Interviewer: The starting design is a 94-residue minibinder: QVLFEFTLEKGRPFAIVQFKKGRKILFAREGNKVRIEAFMYKDGDDDDTNTPDHSSVDVDVDNSTETVKAGDRTYVIDLSLDDNDDIKIKVRRQ

Its target is an archaeal ArnR1-like winged helix-turn-helix domain-containing protein, possibly just one domain: MDWNLISLITSSKIRFKVLTRLNKSKFTPTELSKELEIHISAISRTLSELTEKELINCLTDKRTKFKYYGISEKGKEILKKINEETKVNSD

Computed backbone of the complex, before any changes:
Amino acid sequence: MDWNLISLITSSKIRFKVLTRLNKSKFTPTELSKELEIHISAISRTLSELTEKELINCLTDKRTKFKYYGISEKGKEILKKINEETKVNSD
Amino acid sequence: QVLFEFTLEKGRPFAIVQFKKGRKILFAREGNKVRIEAFMYKDGDDDDTNTPDHSSVDVDVDNSTETVKAGDRTYVIDLSLDDNDDIKIKVRRQ
Repeated sequence: MDWNLISLITSSKIRFKVLTRLNKSKFTPTELSKELEIHISAISRTLSELTEKELINCLTDKRTKFKYYGISEKGKEILKKINEETKVNSD
Repeated sequence: QVLFEFTLEKGRPFAIVQFKKGRKILFAREGNKVRIEAFMYKDGDDDDTNTPDHSSVDVDVDNSTETVKAGDRTYVIDLSLDDNDDIKIKVRRQ
């Protein structure tokens, strides 16, 4: 179990939202910024962090300025574990 | 008052409990040890700062009681190992 990755995603609302949205489809940074109503600078930093951890993939050529991202199998597995083991109470 | 009560099994060694206002406690079991991480999402939810209300403790479970903070709330965690090699966890508000 990769506890550090689970903690990384669970401790950040932005990282959780971005990873979850990419689990549904592929998006550019601008599309994610608009969809999630999060500043483009935060989206860009988050995409870089998630790519470094191999939770998402950049699906376009490195040399292009137009970048699409999608979730990796590792990212899907992490989200599945988080969603399966989360308990909610109205405290 | 017990807010959550659950079991960490060998095959399911992980749990997250969520509270109002972005408070979470994460539990990860390794053998008879449990790591507990408590935190609260900040307003704006950006990543430009460390998470200063993020606390962590590692517990060797043997009828253990720990306290953790998530934001302005303190929670009491009771941990016990049963005869089936399961770790029972109770989460109470202080």

How does the binder sit?

Designer: The structures are computed rather than measured, so every binding effect is a prediction. Binder I16 and Q18, on strand 2, pair backbones with the target's tail at E85, K87 and N89. Nearby, binder R12 forms a salt bridge with target E85, while binder R73 and Y75 reach target D91. The binder's sheet also covers the target helix bearing W3, I6 and S7, and binder Y41 lies along target residues T10 to K13.

Interviewer: Taking that binder as the parent, should the substitutions Q18L and R35Y go into affinity maturation?

Designer: No; they are predicted to undermine binding. In the parent, Q18 pairs with target K87 and N89, and R35, on strand 4, rests against target W3. The candidate cannot be placed reliably, so contacts cannot tell us which change hurts.

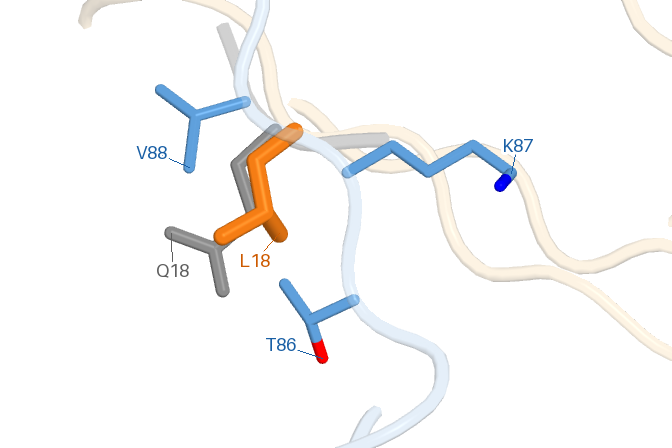
Q18L near target T86, K87 and V88, with the old side chain gray, the new one orange and target residues blue. The close-ups each come from a single predicted structure, whose polar contacts are dashed; a bond that most other predictions lack is treated as absent in the text.

Interviewer: Is binding lower or higher after Y75E?

Designer: Neither; predicted binding is essentially the same, and the parent stays. This strand 7 position gives up its hydrogen bond to target D91, suggesting that the bond is dispensable here.

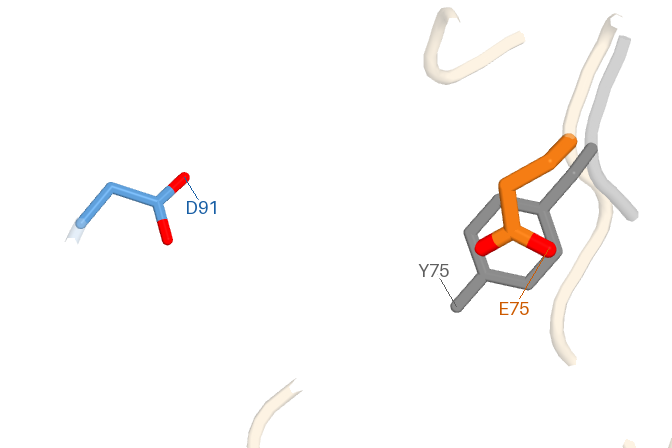
Y75E beside target D91.

Interviewer: Is the candidate with F14M and T51N worse than the parent?

Designer: No, it is predicted to bind better and becomes the parent. On strand 2, methionine keeps target I6 and E85, trading M1 and W3 for K81. Binder R12 and D48 gain hydrogen bonds to the backbones of target E84 and K13, respectively. Loop position 51 makes no lasting contact either way, so a better fit by flexible methionine is plausible, though this pair cannot establish it.

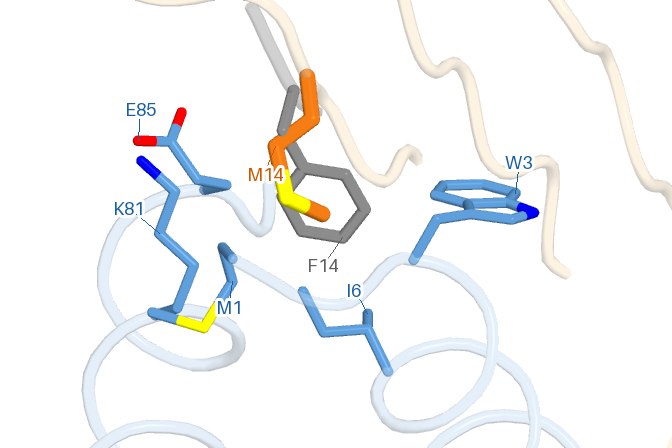
F14M among target M1, W3, I6, K81 and E85.

Interviewer: Suppose T7S were present. Would this be a poorer binder?

Designer: No, a better one by prediction, so S7 is carried forward. Neither side chain on strand 1 steadily touches the target. Binder M14 picks up target W3 and binder Y41 loses its packing against target T10, but the contacts offer no direct explanation.

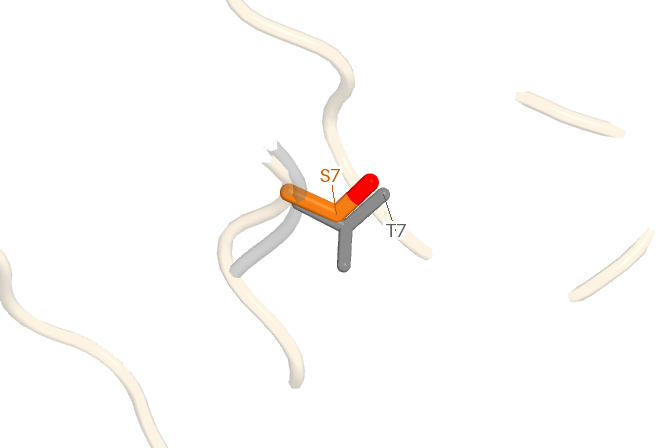
T7S, with no target residue close enough to draw.

Interviewer: Should Y41F and Y75W go forward?

Designer: No; they are expected to undermine binding severely. In its loop, F41 still lies against target S11, S12 and K13, but the hydrogen bond to the T10 backbone disappears. W75 loses the bond to target D91. Y75E tolerates that loss, which casts suspicion on Y41F, although tryptophan's bulk could also hurt.

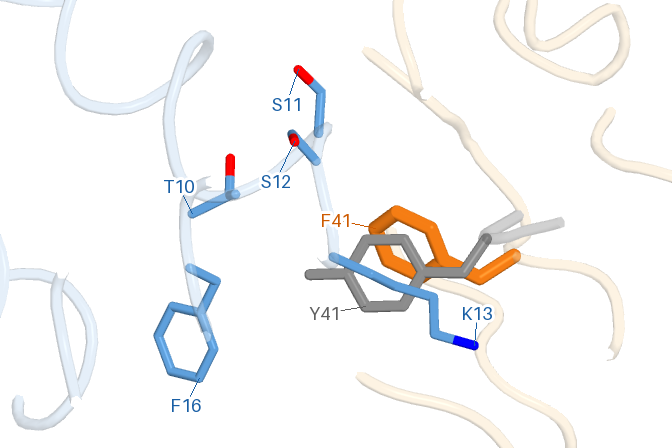
Y41F beside target T10, S11, S12 and K13.

Interviewer: Does binding fall or rise with M14L and R73N?

Designer: It falls sharply in the prediction. Leucine retains target W3, I6 and E85 and adds K81, whereas N73, on strand 7, gives up the salt bridge to target D91. The lost charge pair seems the likelier cause, but neither substitution is isolated.

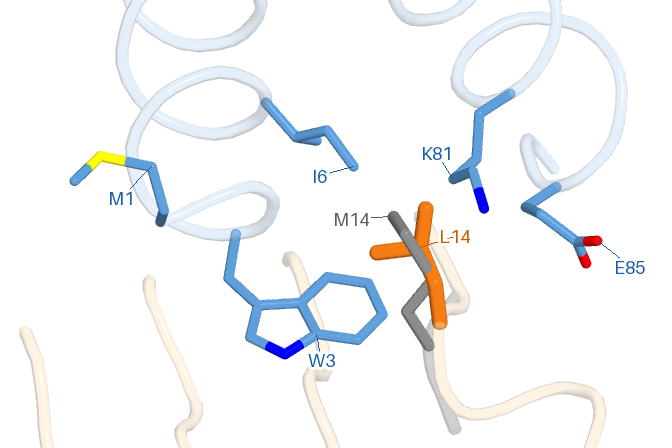
M14L among target W3, I6, K81 and E85.

Interviewer: Is the Q18A candidate worse at binding than the parent?

Designer: No, it is computed to be equivalent, and Q18 stays. Alanine loses contact with target V88 but preserves the backbone hydrogen bonds to K87 and N89. Strand pairing uses main-chain atoms, which probably explains why a short side chain suffices.

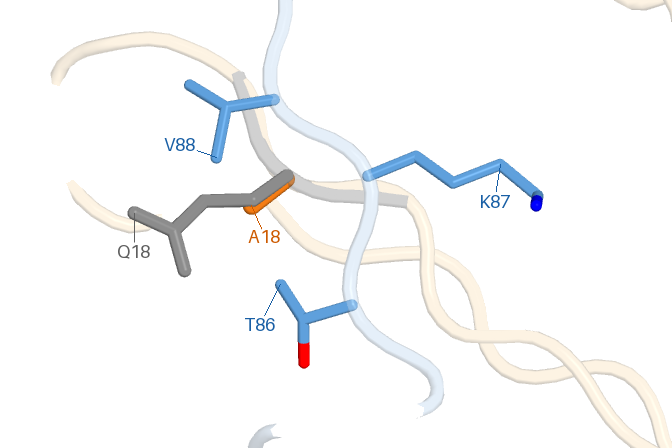
Q18A alongside target T86, K87 and V88.

Interviewer: Suppose it carried M14N and T49D. Would it bind more poorly?

Designer: Yes, far more poorly, by prediction. N14 keeps target E85 but leaves W3 and I6, and binder R12 loses its salt bridge. Loop position 49 loses only a glancing contact with target R45. Short, polar asparagine probably suits the hydrophobic patch badly, though D49 may contribute.

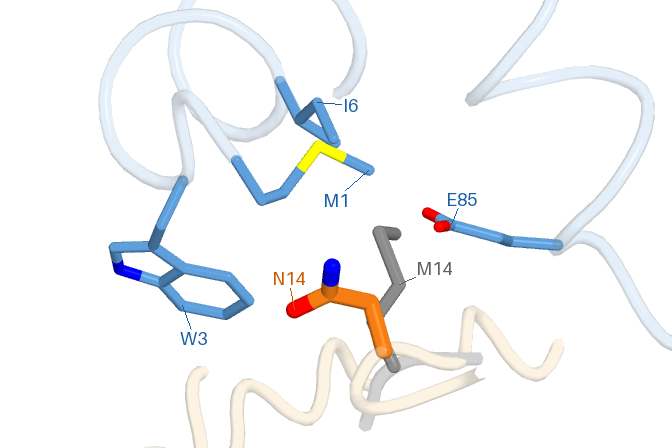
M14N near target M1, W3, I6 and E85.

Interviewer: Do R12M and R73Y belong in affinity maturation?

Designer: No; modelled binding is much weaker. Both remove a positive charge that pairs with an acid, target E85 for loop residue R12 and target D91 for R73. That may explain the decline, but no dependable bound arrangement emerges to show the new contacts.

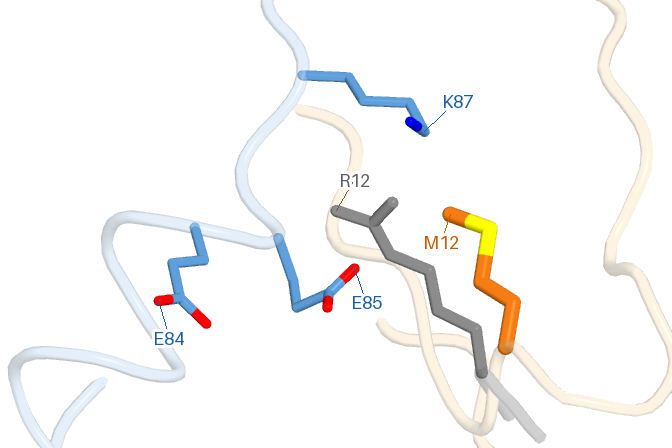
R12M near target E84, E85 and K87.

Interviewer: Is binding lower or higher after L79F?

Designer: Essentially the same in the model, so the parent stands. Neither side chain at this strand 7 position engages the target steadily. A new contact between binder D47 and target I14 brings no evident benefit.

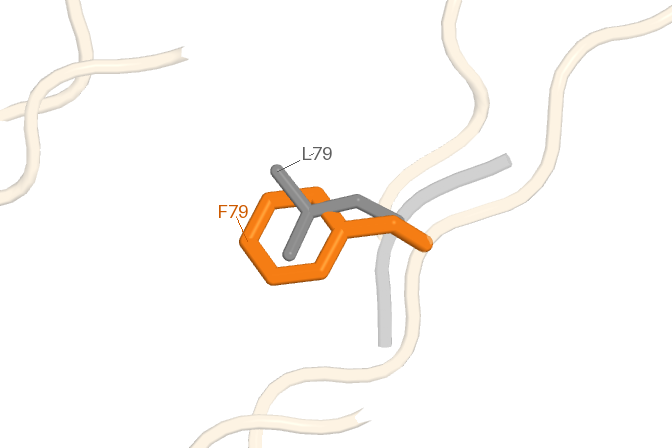
L79F, with no target residue within drawing range.

Interviewer: Is Y41S worse than the parent?

Designer: Yes, its predicted binding is far worse. Serine keeps the hydrogen bond to the target T10 backbone but loses the ring's packing against S11, S12 and K13. New contacts from binder K24, K42 and D43 do not compensate, suggesting that a hydroxyl alone is insufficient.

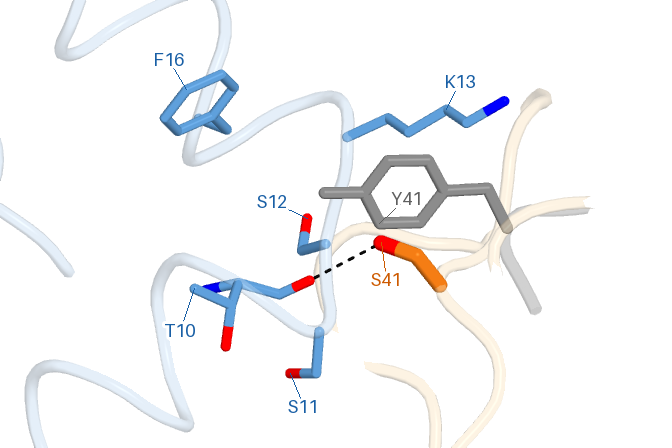
Y41S beside target T10, S11, S12 and K13.

Interviewer: Would G44S make it a poorer binder?

Designer: Yes, it is predicted to be poorer. Both residues merely graze target K13, so contacts do not explain it. The loop may need a backbone shape that glycine adopts more easily.

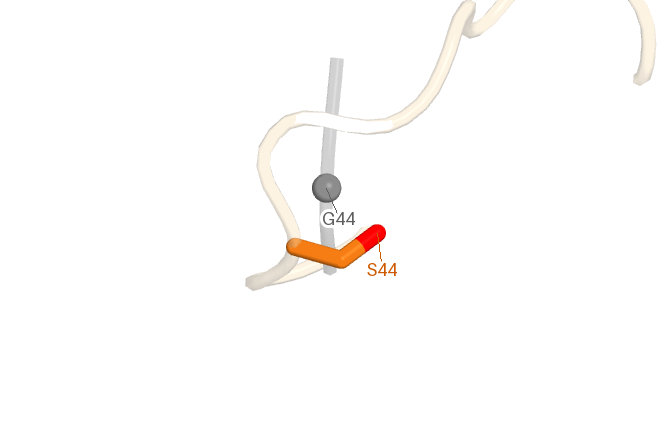
G44S, with no target residue near enough to show.

Interviewer: Should P13D and F39W be taken forward?

Designer: No; computed binding suffers greatly. In the parent, loop residue P13 has no stable target contact, while F39, on strand 4, covers target T10 and S11. The candidate's placement is uncertain, so a loosened loop or an oversized ring is only conjecture.

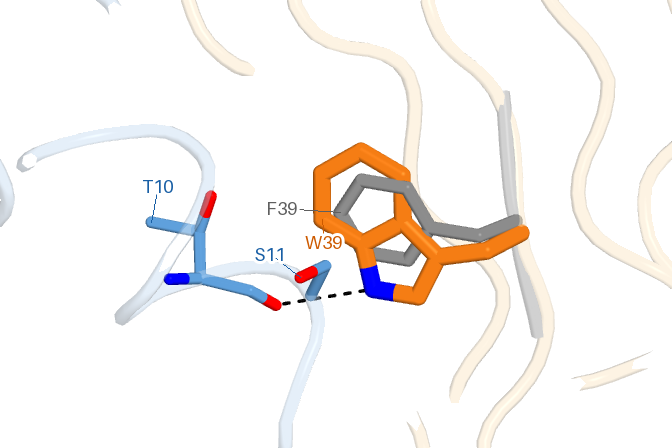
F39W near target T10 and S11.

Interviewer: Which way does binding move with A15F and F27M?

Designer: Lower, the model predicts. F15, on strand 2, settles against target K87, but binder F4 and F6 lose their contacts with that lysine. Position 27, on strand 3, only brushes target W3 either way. The new ring may displace its neighbors, though F27M could also matter.

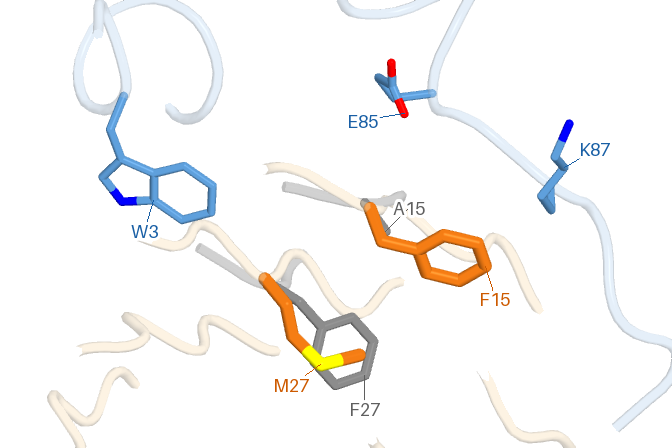
A15F and F27M with target W3, E85 and K87.

Interviewer: Is a candidate with M14F and E37Q worse than the parent?

Designer: Yes, predicted binding is worse. F14 gains target M1 but leaves E85, and binder R12 also stops packing against that glutamate. On strand 4, Q37 keeps the hydrogen bond to target S7 and adds contact with W3. The losses lie around position 14, making it the likelier culprit.

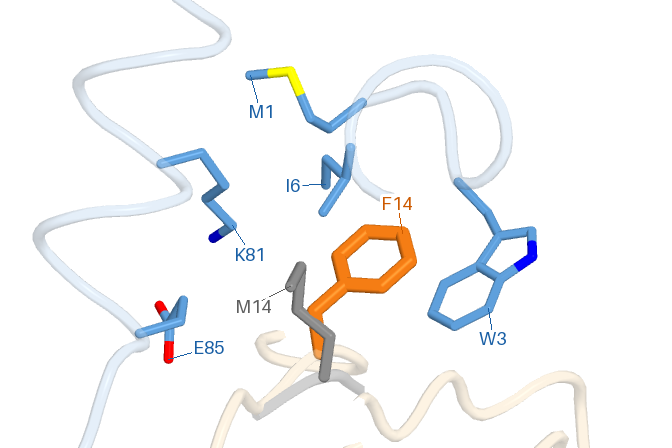
M14F among target M1, W3, I6, K81 and E85.

Interviewer: Suppose M14F came with R12D instead. Would binding be poorer?

Designer: Yes, it is expected to be. F14 adds target K81 and I82, but D12 loses arginine's salt bridge to target E85 and its hydrogen bond to the E84 backbone. An acid probably suits this acidic stretch poorly, though the two effects cannot be separated.

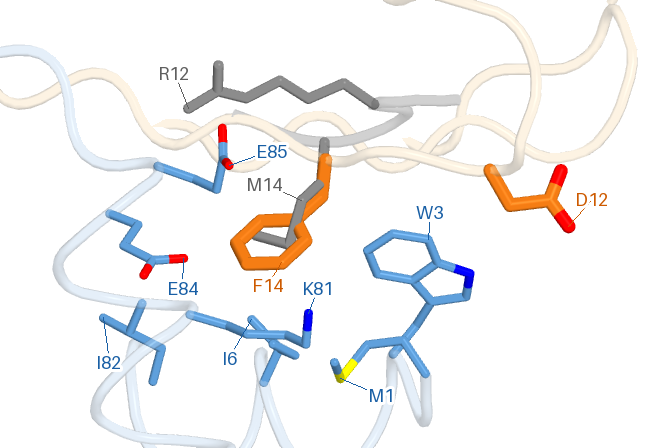
M14F and R12D near target W3, I6, K81, I82, E84 and E85.

Interviewer: Should F4L and E37Q go into affinity maturation?

Designer: Yes; they are predicted to boost binding, and this candidate becomes the parent. On strand 1, L4 keeps target K87 but releases V88 and N89. Q37 again adds target W3 while bonding to S7. Binder F19 now reaches target N89, and binder Y41 regains its packing against target T10. A neutral amide may suit the tryptophan's surroundings, but the credit belongs to the pair.

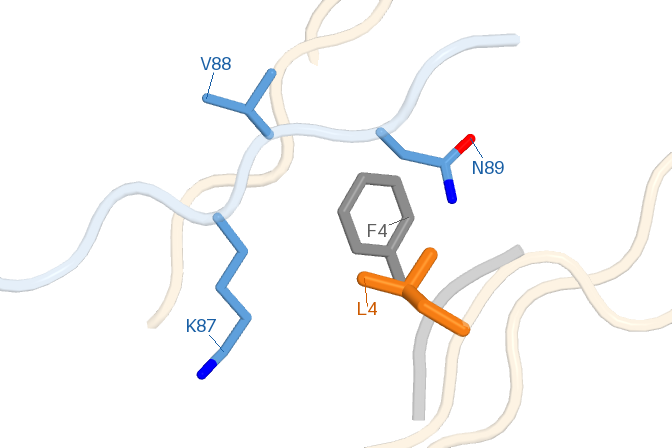
F4L alongside target K87, V88 and N89.

Interviewer: Is binding lower or higher after V61A?

Designer: Neither; the prediction is about the same, and V61 stays. This loop position has no persistent target contact before or after, so trimming it plausibly costs little.

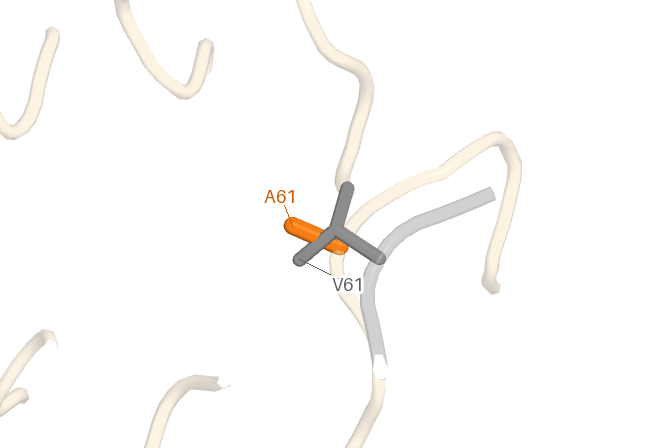
V61A, with no target residue close enough to appear.

Interviewer: Is M14F alone worse than the parent?

Designer: Yes, modelled binding is worse. Phenylalanine keeps target W3 and I6 and swaps M1 for D2. Binder R12 loses its hydrogen bond to target E84 and its packing against E85. This isolates a preference for methionine, perhaps because the rigid ring disturbs the nearby arginine.

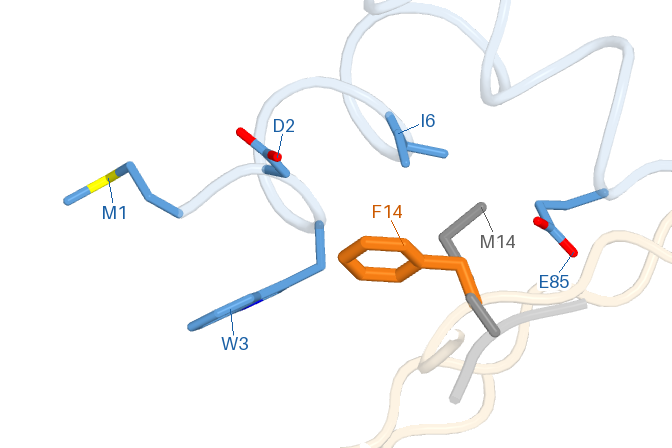
M14F among target M1, D2, W3, I6 and E85.

Interviewer: Which design is best overall?

Designer: The one carrying F4L, T7S, F14M, E37Q and T51N. It is predicted to bind far better than the start, with a confidently modelled interface. Its sequence is: QVLLEFSLEKGRPMAIVQFKKGRKILFAREGNKVRIQAFMYKDGDDDDTNNPDHSSVDVDVDNSTETVKAGDRTYVIDLSLDDNDDIKIKVRRQ

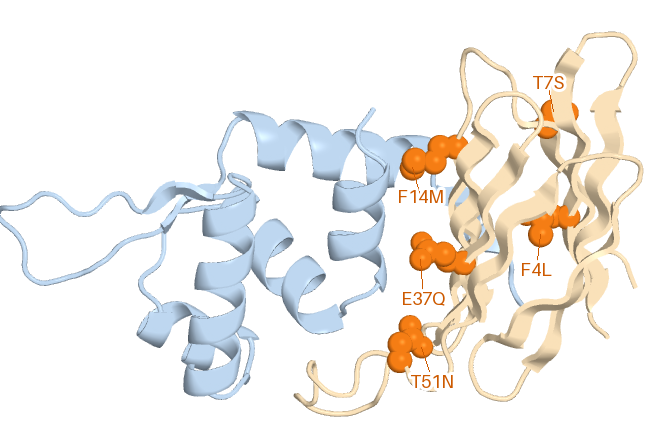
The whole final complex, with the target pale blue, the binder pale orange and side chains that differ from the start as orange spheres.

Interviewer: What does this target want from a binder?

Designer: The predictions favor a strand that pairs with the target's tail through binder positions 16, 18 and 20, with glutamine or alanine acceptable at 18. They favor methionine at binder 14 against target W3 and I6, and tyrosine at binder 41, offering both a ring and a hydrogen bond along target T10 to K13. Binder arginines at 12 and 73 appear to suit target E85 and D91, although that evidence comes from paired substitutions. In the binder, L4 and Q37 help together, and S7 helps for unclear reasons.

The predictions discourage phenylalanine at binder 14 and serine at 41 or 44. More tentatively, they argue against removing either arginine, putting a short polar residue at 14, or adding bulk at 15 or 39.